A binder for this site on retinoic acid receptor responder protein 2, from Osteoglossocephalai, had to fit its helices against a surface made largely of loops, where charged and polar groups lay close beside prolines and other nonpolar side chains. All structures and effects described here came from a structural model and, though plausible, were not verified by experiment.

Target sequence: MAAVLLWLFSLGALLYSSGAQKNYDDLPETYRKGVDLALKMVNSLSSVQHHFLFYKSVEKSATEPGFDVSYILHHFLLRATRCQKGTVETAGCQFRDDRPPIDCTVCYKTHRGEIEPEPKPYVHCIQKPALTVEMITERKQQCKKVHYNTGETIILGVSTG

Starting binder: QPLSPPEQLEAKEAMTREIMKVIVQNASSPALKKKQQKEFQDFFFLLYDSPASFEEKKAQYEAFFAKIKAEQ

Predicted complex (target, then binder):
Amino acid sequence: MAAVLLWLFSLGALLYSSGAQKNYDDLPETYRKGVDLALKMVNSLSSVQHHFLFYKSVEKSATEPGFDVSYILHHFLLRATRCQKGTVETAGCQFRDDRPPIDCTVCYKTHRGEIEPEPKPYVHCIQKPALTVEMITERKQQCKKVHYNTGETIILGVSTG
Amino acid sequence: QPLSPPEQLEAKEAMTREIMKVIVQNASSPALKKKQQKEFQDFFFLLYDSPASFEEKKAQYEAFFAKIKAEQ
């Protein structure tokens, strides 16, 4: 009886742990690295009690001028989960739907799949209902600065979202 | 009649939009607008994960909104 109960609990844990991470795991690695910058920022806030995870992309675009360089723009949503902040294993955390999502835009340069520290990556996250046209314009200007320092004028996008 | 969980979410989102609209439209200077946007973002994250009831959170939103309007 005890061995069967332990086996059933183990199976339940595996099913639970696979539920929340699929969208993040489906991102290409270079986009996941940018999402990680935003997650680190939001989950480090002292007022946050529950872990945030990646929910979905709104827009993905990349410019690839050659030499293993990419200029990434990623617009995406984060959501809080039911897991407490400080939880080590977040793969099975279920999303909460009782609060607004967090809207983020990140822009950065990668070389051989690694984020370059220069130009400094741009990261902006805000609760989605509070996002303004002025903030969207500022995001576009900041992303141009990240990409402009490389001689780039236009982001050539690939959407997979 | 108490609001359902989906209706509570919609009410919070509507209050959020209205507060930000007032901040953007009515701030007397760009510096006040930036200050109030930051104050509101800090307020949002404070409430976002608060265990307070919907009615307690609604009262906090209303108090914050009154403060923002008075600073205009």
């Amino acid at each position: 009886m005890a061995a069967v109960l332990l086996w059933l609990f183990s199976l339940g844990a595996l099913l639970y742990s696979s539920g929340a991470q699929k969208n993040y795991d489906d991102l290409p690695e270079t986009y996941r690295k940018g999402v990680d910058l935003a997650l680190k920022m939001v989950n480090s806030l002292s007022s946050v009690q529950h872990h945030f995870l990646f929910y979905k992309s709104v827009e993905k675009s990349a410019t690839e001028p050659g030499f293993d360089v990419s200029y990434i723009l990623h617009h995406f949503l984060l959501r809080a989960t039911r897991c407490q902040k400080g939880t080590v294993e977040t793969a099975g955390c279920q999303f909460r739907d009782d609060r607004p999502p967090i809207d983020c835009t990140v822009c950065y340069k990668t070389h051989r799949g690694e984020i370059e520290p220069e130009p400094k990556p741009y990261v902006h996250c805000i609760q989605k209902p509070a996002l303004t046209v002025e903030m969207i314009t500022e995001r576009k200007q900041q992303c141009k600065k990240v990409h402009y320092n490389t001689g780039e004028t236009i982001i050539l996008g690939v959407s997979t979202g | 009649q108490p609001l359902s969980p989906p209706e509570q979410l919609e009410a919070k989102e509507a209050m959020t939009r209205e507060i930000m609209k007032v901040i953007v439209q009515n701030a007397s200077s760009p510096a006040l607008k930036k200050k109030q946007q930051k104050e509101f973002q800090d307020f949002f994250f404070l409430l976002y994960d608060s265990p307070a009831s919907f009615e307690e959170k609604k009262a906090q939103y209303e108090a914050f909104f009154a403060k923002i309007k008075a600073e205009q």

In the 72-residue starting binder, the first helix lay across target Pro129 and Ala130, while the second presented aromatic side chains and an aspartate to the region around target His50, Arg99 and Ile102. Each mutant carried one substitution in the running best, initially this starting binder.

With lysine 12 changed to leucine, the binder was predicted to roughly match the running best. The first-helix lysine had hydrogen-bonded to the backbone of target Asp98, which leucine only grazed. That bond seemed to be worth little, and lysine was retained.

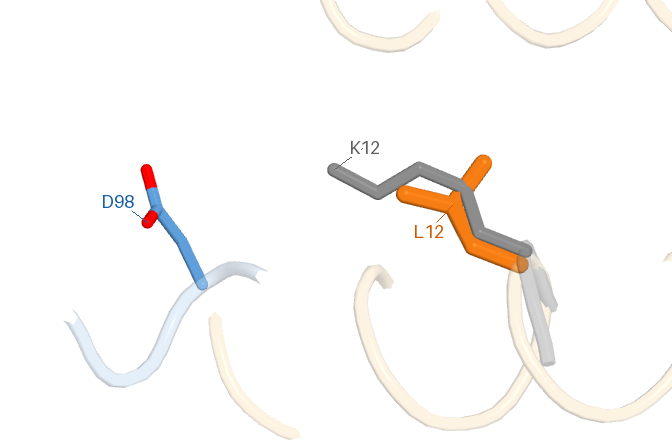
Lysine 12 (gray) to leucine (orange), with target Asp98 (blue). Dashes in these pictures mark polar contacts in a single prediction; the discussion ignores those that don't recur across predictions.

Carrying phenylalanine 45 to asparagine, the binder was greatly improved in predicted binding and became the running best. On the second helix, the ring had rested against target Leu45 and Ile102, whereas asparagine hydrogen-bonded to target Ser47, Arg99 and Gln127. Binder Asp42 also gained a bond to that serine. An amide can both donate and accept hydrogen bonds, and this network probably outweighed the lost packing.

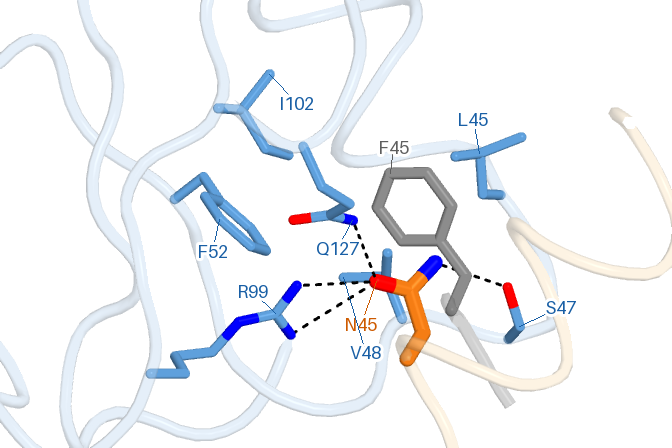
Phenylalanine 45 to asparagine, with target Leu45, Ser47, Arg99, Ile102 and Gln127.

The modelled grip of the arginine 17 to methionine mutant loosened sharply. Arginine had packed against target Pro129 from the first helix. The mutant could not be placed reliably on the target, so the cause remained unclear.

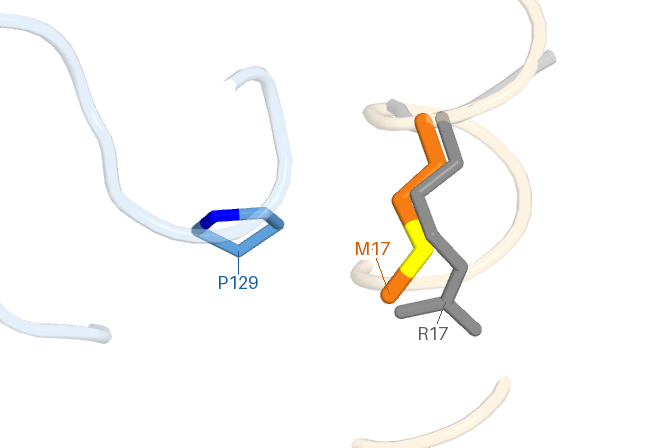
Arginine 17 to methionine, overlaid on the earlier pose, with target Pro129.

With glutamine 37 changed to arginine, the binder was predicted to underperform the running best. The second-helix glutamine had scarcely reached target Met135, while arginine packed against it. This closer contact did not explain the loss.

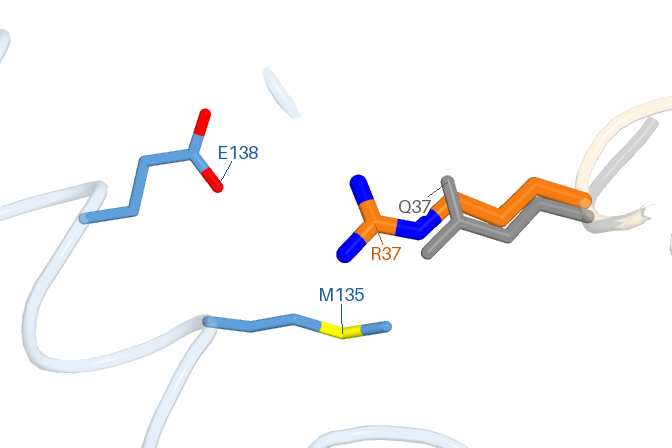
Glutamine 37 to arginine, with target Met135 and Glu138.

Carrying glutamine 37 to isoleucine, the binder was severely impaired in computed binding. Isoleucine made no stable contact, the binder shifted, and its Asp42 lost the bond to target Ser47. A position with little contact of its own may thus have influenced how the whole helix sat.

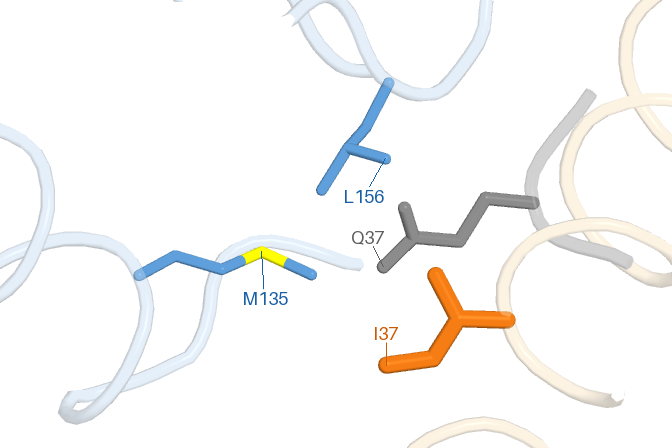
Glutamine 37 to isoleucine, with target Met135 and Leu156.

The predicted grip of the tyrosine 48 to phenylalanine mutant tightened, and the substitution was carried forward. This second-helix residue kept its backbone hydrogen bond to target Arg96 and its packing against target Arg99 and Pro100, though no longer against Asp98. The ring apparently supplied the useful contact, and the hydroxyl may have been costly to remove from water.

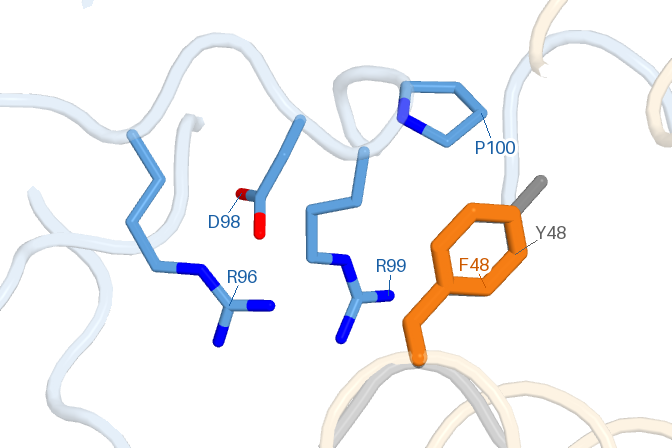
Tyrosine 48 to phenylalanine, with target Arg96, Asp98, Arg99 and Pro100.

With asparagine 45 returned to phenylalanine, the binder was predicted to fall far short of the running best. The ring reached target Val42, Leu45, Val48 and Ile102, but the asparagine's hydrogen bonds vanished and the binder shifted. The bonds from binder Asp42 to target Ser47 and from binder Phe48 to target Arg96 also broke. Hydrophobic contact again seemed a poor exchange for the polar network.

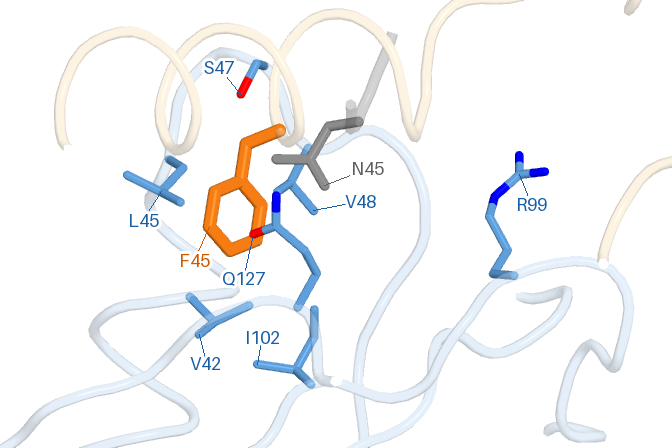
Asparagine 45 to phenylalanine, with target Val42, Leu45, Ser47, Val48, Arg99, Ile102 and Gln127.

Carrying glutamine 25 to arginine, the binder was improved in modelled binding and became the running best. Glutamine, on the first helix, had only brushed target Glu134; the longer, positively charged arginine formed a salt bridge with it. Binder Arg17 and Met20 also gained packing, suggesting that the bridge helped seat this helix.

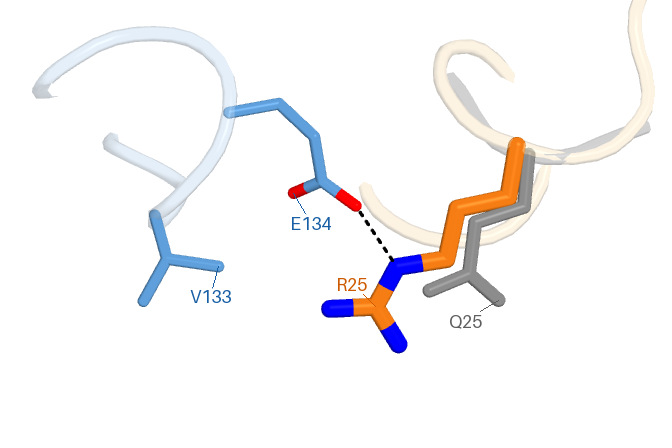
Glutamine 25 to arginine, with target Val133 and Glu134.

The computed grip of the phenylalanine 48 to tyrosine mutant loosened greatly. Both rings made the same contacts with target Arg96, Arg99 and Pro100, although binder Arg17 came away from target Pro129. The result agreed with a penalty for the hydroxyl, but the contacts did not account for its size.

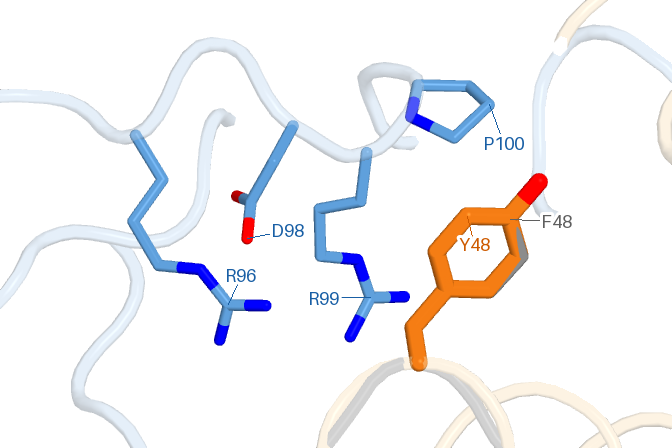
Phenylalanine 48 to tyrosine, with target Arg96, Asp98, Arg99 and Pro100.

With glutamate 13 changed to arginine, the binder was predicted to underperform the running best by a wide margin. The first-helix glutamate had lain against target Pro129, and no dependable arrangement emerged for the mutant. Reversing the charge in the vicinity of target Arg99 may have introduced repulsion.

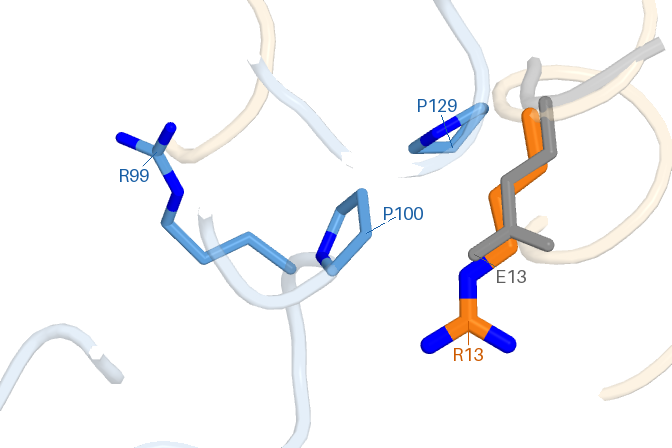
Glutamate 13 to arginine, overlaid on the earlier pose, with target Arg99, Pro100 and Pro129.

Carrying phenylalanine 44 to tyrosine, the binder was impaired in predicted binding. From the second helix, phenylalanine had covered target Arg99, Pro100 and Gln127, of which tyrosine kept only Gln127. The added hydroxyl probably prevented the ring from settling against the proline and arginine.

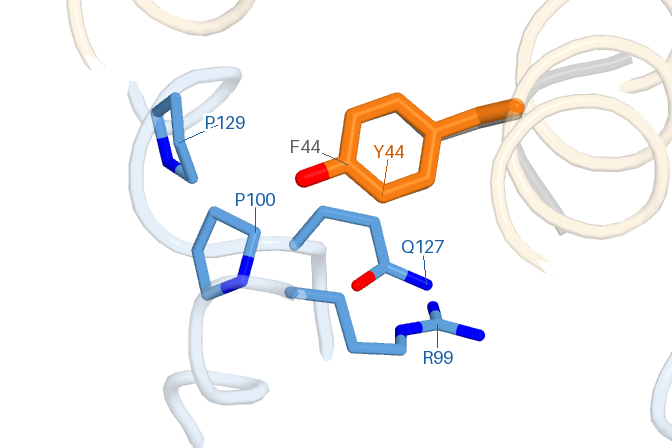
Phenylalanine 44 to tyrosine, with target Arg99, Pro100 and Gln127.

The modelled grip of the methionine 20 to isoleucine mutant loosened drastically. Methionine had reached from the first helix to target Ala130, Thr132 and Met135, whereas the mutant's placement was uncertain. Isoleucine is also hydrophobic, so its shorter, branched shape was the more likely difficulty.

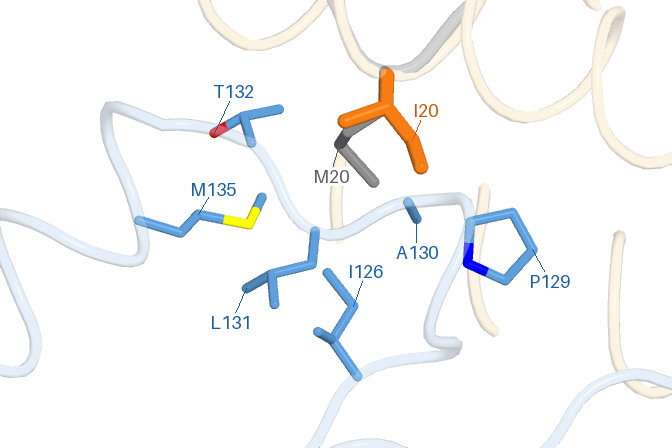
Methionine 20 to isoleucine, overlaid on the earlier pose, with target Ala130, Thr132 and Met135.

With phenylalanine 48 changed to aspartate, the binder was expected to bind far more weakly than the running best. Aspartate formed salt bridges with target Arg96 and Arg99 but gave up the packing against target Pro100 and the backbone bond to Arg96. Complementary charge apparently could not replace the ring's fit.

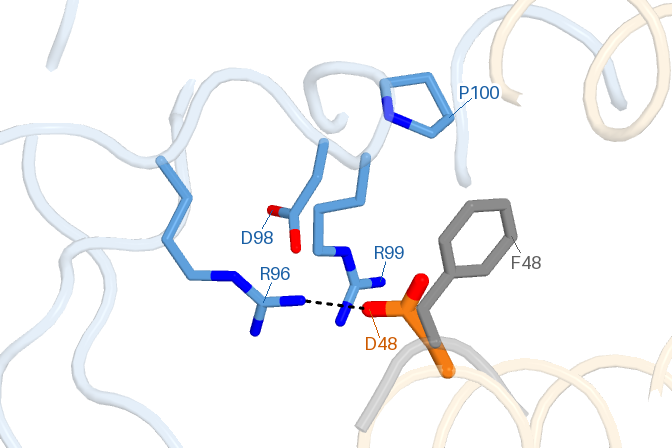
Phenylalanine 48 to aspartate, with target Arg96, Arg99 and Pro100.

Carrying glutamate 13 to glycine, the binder was greatly impaired in computed binding. Contact with target Pro129 all but disappeared with the side chain. Glycine also tends to destabilize helices, which may have added to the loss.

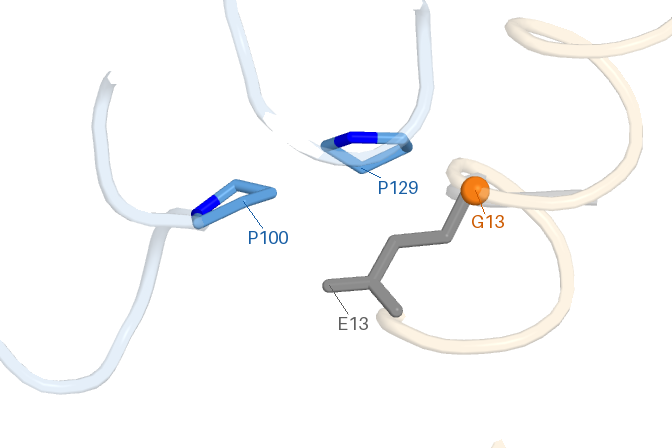
Glutamate 13 to glycine, with target Pro100 and Pro129.

The predicted grip of the glutamate 13 to aspartate mutant loosened. Aspartate preserved both the charge and the contact with target Pro129, perhaps explaining why it cost less than arginine or glycine. Its shorter reach or lower helix propensity could have accounted for the remaining deficit.

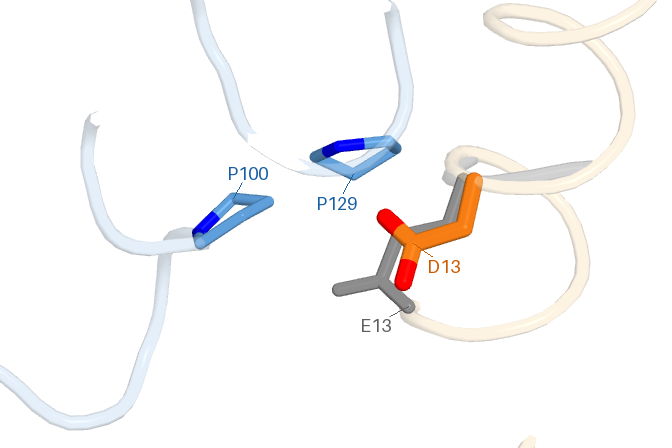
Glutamate 13 to aspartate, with target Pro100 and Pro129.

With methionine 20 changed to tyrosine, the binder was predicted to trail far behind the running best. Tyrosine touched target Ile126 and Ala130 but not Thr132 or Met135, and binder Val24 and Arg25 both lost hold of target Glu134. Together with the isoleucine result, this suggested a need for a slender, flexible side chain.

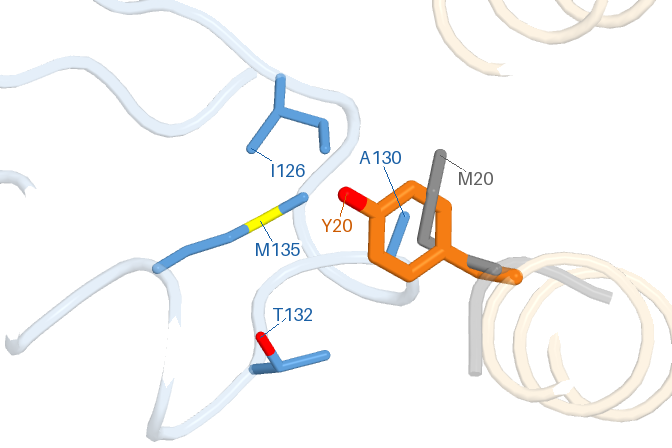
Methionine 20 to tyrosine, with target Ile126, Ala130, Thr132 and Met135.

The best design overall combined phenylalanine 45 to asparagine, tyrosine 48 to phenylalanine and glutamine 25 to arginine. It was predicted to bind far better than the starting binder, and its interface was modelled with confidence.

Final binder: QPLSPPEQLEAKEAMTREIMKVIVRNASSPALKKKQQKEFQDFFNLLFDSPASFEEKKAQYEAFFAKIKAEQ

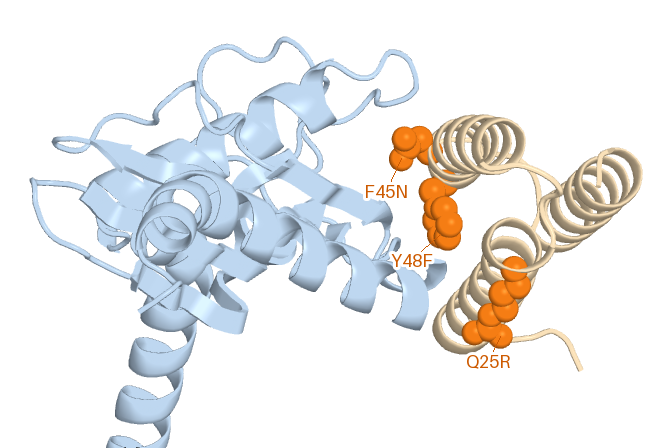
The final complex, with the target in pale blue, the binder in pale orange and the substituted side chains as orange spheres.

On the binder's second helix, the predictions favored a small amide at position 45, hydrogen-bonded to target Ser47, Arg99 and Gln127, and aromatic rings without hydroxyls at positions 44 and 48 against target Arg99 and Pro100. Binder Asp42 and Asp49, which were not varied, added polar contacts with target Ser47, His50 and Arg96. On the first helix, the predictions favored glutamate at 13 and arginine at 17 beside target Pro129, a flexible methionine at 20, and a long positive side chain at 25 to reach target Glu134. They disfavored trading the polar network at binder position 45 for hydrophobic bulk, trading the ring at 48 for a negative charge, shortening or reversing the charge of residue 13, placing a branched or aromatic residue at 20, and replacing glutamine 37 with arginine or isoleucine.